The target is a stress-response A/B barrel domain-containing protein from Verrucomicrobiota: MQYPERRFSTIDFLQELGILGQMITHVVVFWLDKPYGENRERLLAATKLLGKIAGADNFRAGVTVPSSRGVVDDSFAVAISMDFADQEAADSYQAHPEHQKFIQEAVKPLVKRFVVYDFGEA

The starting binder is an antibody Fv: VH: EVQLVQSGAEVKKPGSSVKVSCKASGGTSNNYVTSWVRQAPGQGLEWMGVINPILGIINYAQKFQGRVTITADESTSTAYMELSSLRSEDTAVYYCAREEQGPHPDISWGQGTLVTVSS VL: NFMLTQPHSVSESPGKTVTISCTRSSGSNGGGEVQWYQQRPGSAPTTVIYEDKNRPSGVPDRFSGSIDSSSNSASLTISGLKTEDEADYYCQSRVSSSYSYVFGGGTKLTVL

The two are predicted to dock like this:
């Protein structure tokens, strides 16, 4: 009698993908002095180059979506998100020459302020 | 709320240097900008420079370029300002001001440090 | 580079409204660039307005900030003026392309 054997447990599969390990979702929200026009488009284009850095998985970049809901903060210009497999991958990303170039060429000239949210499994 | 406590008053001779500290407590974020501002007796506020430790940004007002050094120690939540080649006109109260860079960018001020330069 | 110009002094009676101007010499005010600080004699400054219009926690709503783009000026308005409002007031702005800051010369508010 044969029963369909699941491959190793769902937990094993998720651990192999890093989902249950120390994976870090990295979110950055950027404010501009002028949150529209050419500067927003320049920043957005610059952030998309960050998604090409090795280890920056599931990269997303976009602009604020206007909302009438008071709990929604739509005052920012650009937001990005990405996943790192662990802290070592996050540290490598931040030290990467393209990340340094982004700071020098986009953040310093265009960004008024920013906030970083990192989160993962408890 | 963030509270900033600065080092005590100093009396210095012309030609020497002074290093003022600014320790933060009560903050929940390491994403901040610290500015140093001075006020000579009876005068207005004068910006000296700024540090953003996260981005590695340090910028000085042109007037102080070459004489001022601003640093930060993230492990102690302390910023420092050192002014060299002191002159009598450097007599002032020196303030640190810390801006949180999160969604609510509150600005907090230290109590001030009087530096008196006299022979 | 730009300068911020404030009146040297203003005065008004308790209960009235005062407006302190802060005019930028080049470029435009606004976009969350202007802060206002209150400094009572012998004390450190405290923030009463940040990013043009926002009040920190504990600052009464009779303090308000505004931008007038036609005159390239920011304004701090204090309504229902109280004697404890007597202080020096400074505007401050940031150079939008760098981490560089400019203070206005300050305005002494007298409450008669």
């Amino acid at each position: 009698m044969q029963y369909p054997e699941r491959r190793f447990s769902t937990i094993d599969f998720l651990q192999e993908l890093g989902i249950l390990g120390q994976m870090i979702t990295h979110v950055v929200v950027f404010w501009l002095d002028k949150p529209y026009g050419e500067n927003r488009e320049r920043l957005l284009a610059a952030t998309k180059l960050l998604g090409k850095i090795a280890g920056a998985d599931n990269f997303r970049a976009g602009v604020t979506v206007p909302s009438s809901r008071g709990v929604v903060d739509d005052s920012f210009a650009v937001a990005i998100s990405m996943d790192f497999a662990d802290q070592e991958a996050a540290d490598s990303y931040q030290a990467h020459p393209e990340h340094q170039k982004f700071i020098q060429e986009a953040v310093k000239p265009l960004v008024k302020r920013f906030v970083v949210y990192d989160f993962g499994e408890a | 709320e963030v509270q900033l406590v600065q080092s005590g008053a100093e009396v210095k001779k012309p030609g020497s240097s002074v290093k003022v500290s600014c320790k933060a407590s009560g903050g929940t974020s390491n994403n901040y900008v610290t500015s140093w501002v001075r006020q000579a007796p009876g005068q207005g506020l004068e910006w000296m420079g700024v540090i953003n430790p996260i981005l590695g940004i340090i910028n000085y007002a042109q007037k102080f370029q070459g004489r001022v050094t601003i640093t930060a120690d993230e492990s102690t939540s302390t910023a420092y300002m050192e002014l060299s080649s002191l002159r009598s006109e450097d007599t002032a109260v020196y303030y640190c001001a810390r801006e949180e860079q999160g969604p609510h960018p509150d600005i907090s001020w230290g109590q001030g440090t009087l530096v008196t330069v006299s022979s | 580079n730009f300068m911020l110009t404030q009146p040297h002094s203003v005065s008004e009676s308790p209960g009235k409204t005062v407006t302190i101007s802060c005019t930028r010499s080049s470029g435009s005010n606004g976009g969350g660039e202007v802060q206002w600080y209150q400094q009572r004699p012998g004390s450190a400054p405290t923030t009463v307005i940040y990013e043009d219009k926002n009040r920190p926690s504990g600052v009464p709503d009779r303090f308000s900030g505004s931008i007038d783009s036609s005159s390239n000026s920011a304004s701090l308005t204090i309504s229902g003026l109280k004697t404890e409002d007597e202080a020096d007031y400074y505007c401050q702005s940031r150079v939008s392309s760098s981490y560089s800051y400019v203070f206005g010369g300050g305005t002494k508010l007298t409450v008669l």

Numbering is sequential along each chain. Binder residues are labelled VH or VL, and unlabelled residues belong to the target. Every structure and every effect on binding described here is predicted by computation, not measured.

The site centres on a target strand running from Lys112 to Val115. In CDR-H3, VH Gln101 and VH Pro105 rest against Arg113, the backbone of VH Gly102 hydrogen bonds to it, and VH Pro103 lies against Trp31 and Val115. VH Asn31 hydrogen bonds to the backbone of Phe114, VH Leu55 meets Ile103 and Phe114, and VH Ile57 touches Lys108. VL Glu51 forms a salt bridge with Arg113, and VL Arg94 hydrogen bonds to the backbone of Lys112. VL Glu33 and VL Ser96 sit against Asp33 in a nearby target loop.

Each design is compared with the reference, the best binder so far, which at first is the starting Fv.

## Design 1: VH G102Y and P103Y

With VH G102Y and P103Y in CDR-H3, the Fv is predicted to bind far worse. In the reference, the glycine backbone bonds to Arg113 and the proline fits against Trp31 and Val115. The variant cannot be placed reliably, so its contacts are unknown. Two large rings may crowd the site or reshape the loop.

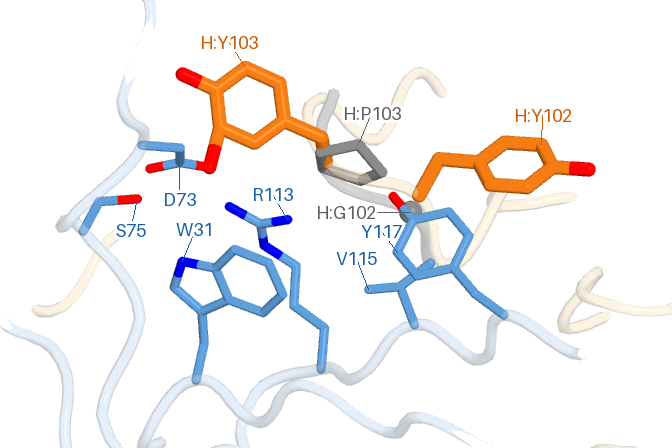
VH G102Y and P103Y with Trp31, Arg113 and Val115, showing old side chains in gray, new ones in orange and target residues in blue. Here and below, any dashes link polar atoms that lie close in one sampled model; the text counts only contacts that most of the models share.

## Design 2: VH G102E

VH G102E alone is predicted to be severely damaging. An acid near Arg113 might seem attractive, but the glycine engages that residue through its backbone, and the glutamate variant yields no dependable binding geometry. Glycine fits tight spaces and adopts unusual backbone angles, and either property may matter here.

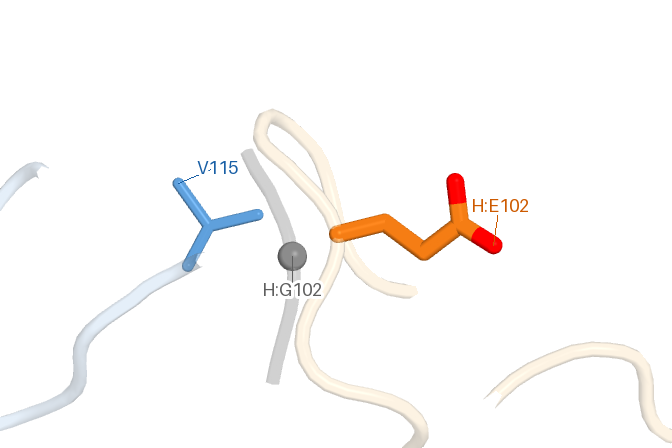
VH G102E with target Val115.

## Design 3: VH P103D and P105L

Replacing both CDR-H3 prolines, through VH P103D and P105L, is predicted to make binding much worse. The first normally covers Trp31 and Val115, and the second leans on Arg113. Where their replacements lie is uncertain. Aspartate suits a nonpolar patch poorly, and losing two rigid residues may loosen the loop.

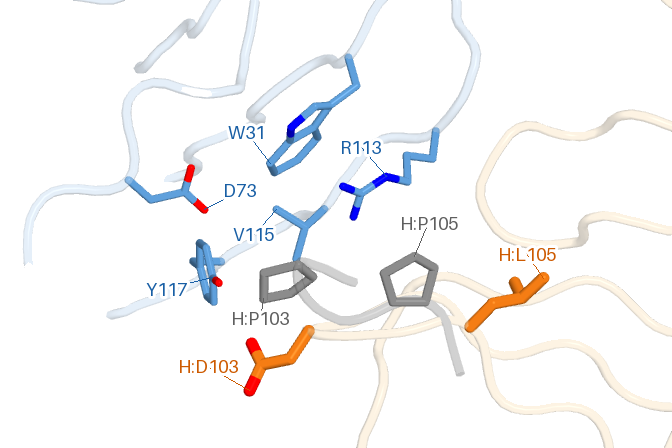
VH P103D and P105L with target residues including Trp31, Arg113 and Val115.

## Design 4: VH G102L and VL E51Y

The design carrying VH G102L and VL E51Y is predicted to bind worse. Both original residues engage Arg113, the glycine by a hydrogen bond and the CDR-L2 glutamate by a salt bridge. No trustworthy model of the new complex emerges, although a neutral tyrosine cannot preserve the ion pair. Either substitution could be responsible.

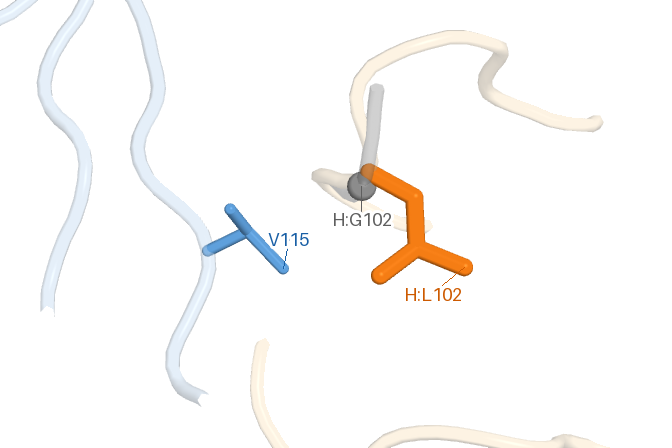
VH G102L with target Val115.

## Design 5: VL E33D

VL E33D, in CDR-L1, is predicted to be advantageous. The glutamate presses against target Asp33, bringing two negative charges together. Aspartate, one methylene shorter, instead forms a hydrogen bond with Tyr36 and a salt bridge with Lys112. Elsewhere, VL Asp52 gains a salt bridge with Lys34, while VL Arg94 loses its bond to the Lys112 backbone. Trading repulsion for attraction probably explains the gain, and this design becomes the reference.

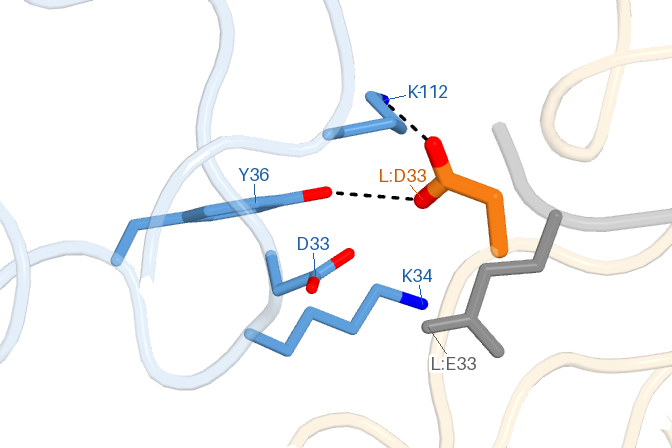
VL E33D with target Asp33, Lys34, Tyr36 and Lys112.

## Design 6: VL G31E

VL G31E is predicted to be tolerated, leaving binding about the same. The CDR-L1 glycine only grazes Lys34, and glutamate does no more despite its complementary charge. The position appears peripheral, and the substitution is not kept.

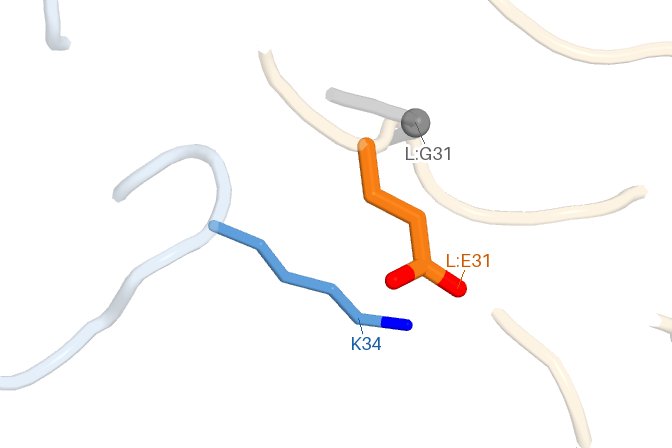
VL G31E with target Lys34.

## Design 7: VH P105A and VL D52F

Together, VH P105A and VL D52F are predicted to be highly damaging. They remove the proline ring that meets Arg113 and the CDR-L2 carboxylate that pairs with Lys34. Losing that salt bridge is a plausible cause, but the complex is too uncertain to interpret, and neither substitution is tested alone.

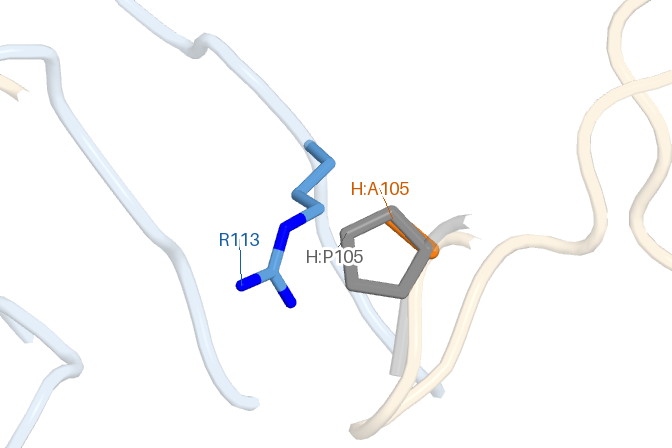
VH P105A with target Arg113.

## Design 8: VH N52K and VL G31F

The Fv with VH N52K and VL G31F is predicted to bind better. In CDR-H2, the asparagine has no persistent target contact, and the lysine only brushes Lys112. VL Phe31, like the glycine before it, scarcely reaches Lys34. These contacts do not explain the improvement, and neither substitution can be credited separately. Both pass into the new reference.

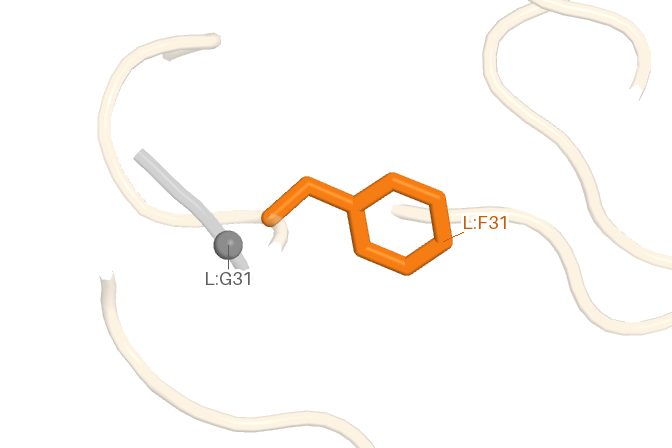
VL G31F, with no target residue close enough to be drawn.

## Design 9: VH G102L and VL R94K

Combining VH G102L with VL R94K gives a design predicted to bind far worse. In the current reference, the glycine bonds to Arg113 and the CDR-L3 arginine forms a salt bridge with target Asp33. Neither replacement holds a stable contact. The Fv shifts on the target, and VL Asp33 loses its packing against Lys112 and VL Asp52 its salt bridge with Lys34. The disturbance thus extends beyond the substituted positions.

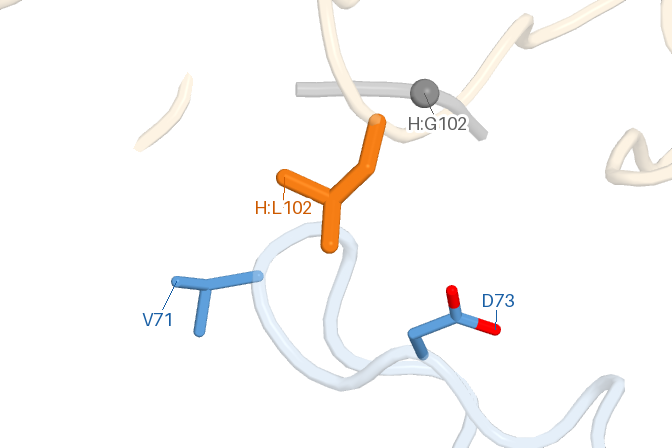
VH G102L with target Val71 and Asp73, the old binder superimposed on the new pose.

## Design 10: VH P105A and VL D33Q

The pair VH P105A and VL D33Q is predicted to be damaging. Alanine keeps the proline's contact with Arg113. VL Asp33, however, has salt bridges to Lys34 and Lys112 and a hydrogen bond to Tyr36 in the reference, whereas glutamine makes only glancing contacts. VL Asp52 also loses its bridge to Lys34. VH Glu99 now pairs with Lys112 and VL Ser96 settles against target Asp33 and Lys34, but these gains apparently do not compensate.

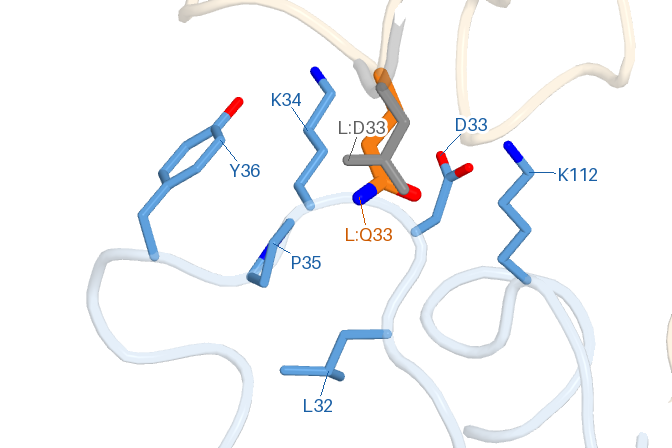
VL D33Q with target Leu32 through Tyr36 and Lys112.

## Design 11: VH G102L and P105L

Introducing two leucines, VH G102L and P105L, is predicted to worsen binding greatly. VH Leu105 still meets Arg113, but VH Leu102 exchanges the backbone hydrogen bond for contact with Val115, which VH Pro103 loses. VL Arg94 gains contact with Lys112, while VL Asp33 approaches the like charge of target Asp33. The new nonpolar contact seems a poor substitute for the original fit of the loop.

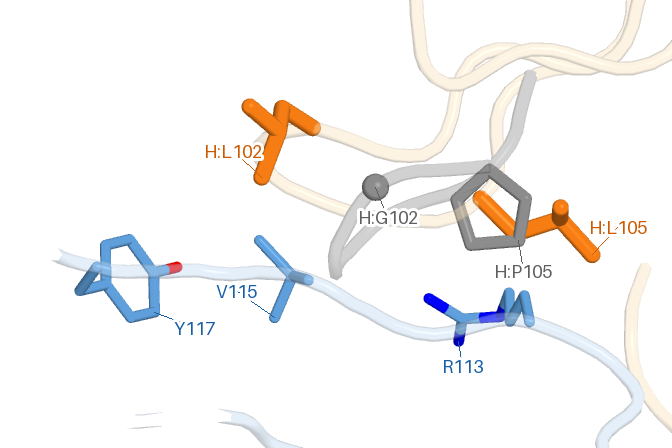
VH G102L and P105L with target Arg113, Val115 and Tyr117.

## Design 12: VL D33Y and S96T

VL D33Y with S96T is predicted to be tolerated, with little net change. Tyrosine lies against Lys34 and Lys112 in place of the aspartate's polar bonds. In CDR-L3, threonine loses the serine's hydrogen bond to the Lys34 backbone and only skims the loop. Aromatic packing along the lysines, together with a new salt bridge from VH Glu99 to Lys112, may offset the losses. The reference is unchanged.

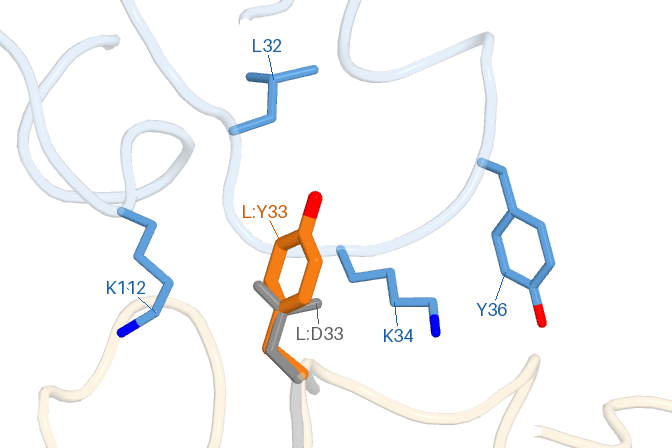
VL D33Y with target Leu32, Lys34, Tyr36 and Lys112.

## Design 13: VH Q101Y and VL D33E

With VH Q101Y and the reversion VL D33E, predicted binding is far worse. Tyrosine contacts Arg113 much as glutamine does. Glutamate keeps the bonds to Tyr36 and Lys112, but loses the bridge to Lys34 and again lies near target Asp33. Renewed repulsion would agree with Design 5, although added bulk in CDR-H3 may also contribute.

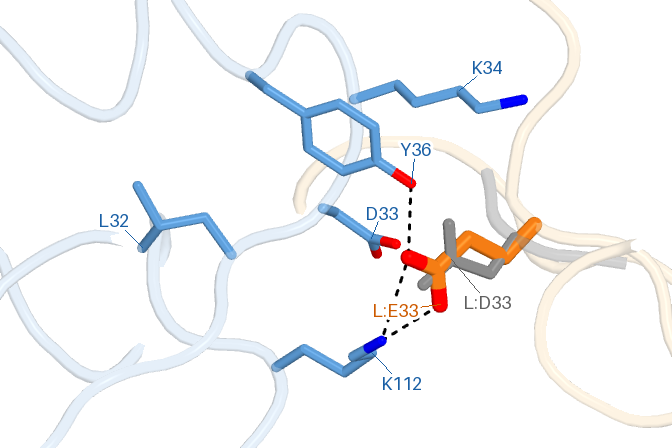
VL D33E with target Leu32, Asp33, Lys34, Tyr36 and Lys112.

## Design 14: VH Q101G

The VH Q101G variant is predicted to bind about as well as the reference. Glycine gives up the contact with Arg113 and hardly reaches Phe114. Meanwhile, VH Lys52 gains a hydrogen bond to the Lys112 backbone, and VH Ile54 meets Phe114. The glutamine side chain therefore seems dispensable, but the substitution is not carried forward.

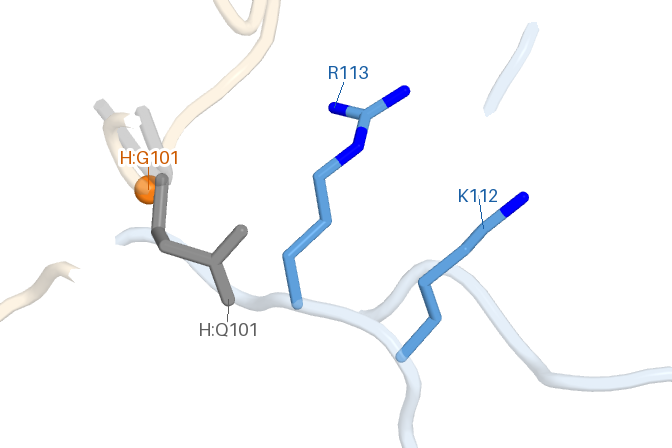
VH Q101G with target Lys112 and Arg113.

## Design 15: VH Q101S and VL E51D

VH Q101S and VL E51D are jointly predicted to be advantageous. Serine replaces the glutamine's packing against Arg113 with a hydrogen bond to the Phe114 backbone, and aspartate retains the glutamate's salt bridges to Lys112 and Arg113. VL Tyr99 gains a hydrogen bond to the Lys112 backbone, and VL Arg94 comes to rest against that residue. On the other hand, VH Pro103 loses contact with Val115 and VL Asp33 nears target Asp33. The shorter side chains may allow a closer fit to the strand, though their effects cannot be separated. Both are kept.

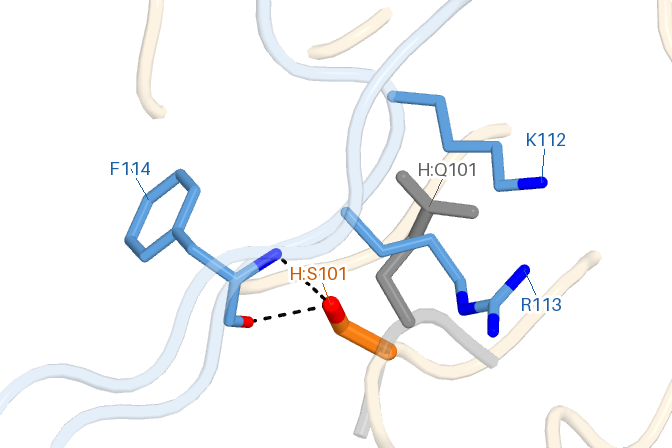
VH Q101S with target Lys112, Arg113 and Phe114.

## The resulting binder

Design 15 is the best overall: VH: EVQLVQSGAEVKKPGSSVKVSCKASGGTSNNYVTSWVRQAPGQGLEWMGVIKPILGIINYAQKFQGRVTITADESTSTAYMELSSLRSEDTAVYYCAREESGPHPDISWGQGTLVTVSS VL: NFMLTQPHSVSESPGKTVTISCTRSSGSNGFGDVQWYQQRPGSAPTTVIYDDKNRPSGVPDRFSGSIDSSSNSASLTISGLKTEDEADYYCQSRVSSSYSYVFGGGTKLTVL

It carries VH N52K and Q101S with VL G31F, E33D and E51D. It is predicted to bind far better than the starting Fv, and its interface is modelled with confidence.

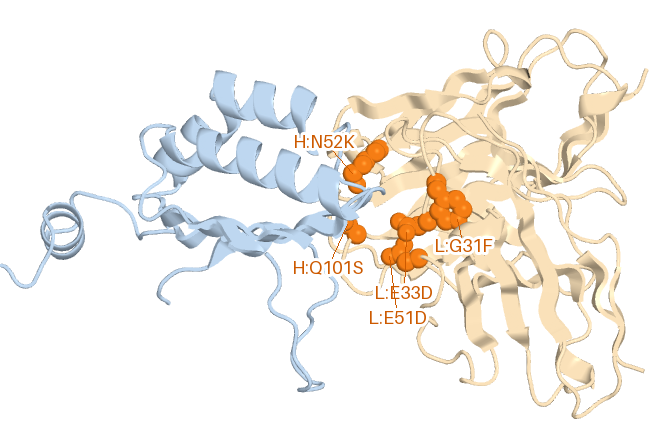
The final complex, with the target in pale blue, the binder in pale orange and side chains that differ from the start as orange spheres.

The predictions favor a compact CDR-H3 against the target strand, with VH Gly102 and VH Pro105 at Arg113 and VH Pro103 at Trp31. Every design that replaces one of these is predicted to bind worse, although only the glycine is tested alone. Hydrogen bonds to the target backbone from VH Asn31, VH Ser101, VL Ser96 and VL Tyr99 support the fit, along with nonpolar contacts from VH Leu55 and VH Ile57.

Around Lys34, Lys112 and Arg113, the predictions favor short acidic side chains at VL positions 33, 51 and 52, while VL Arg94 complements target Asp33. Tyrosine at VL 33 is also tolerated in the one combination tried. They argue against glutamate there, probably because it reaches toward target Asp33, and less certainly against aromatic replacements at VL 51, VL 52 and VH 101. Above all, they favor keeping glycine at VH 102.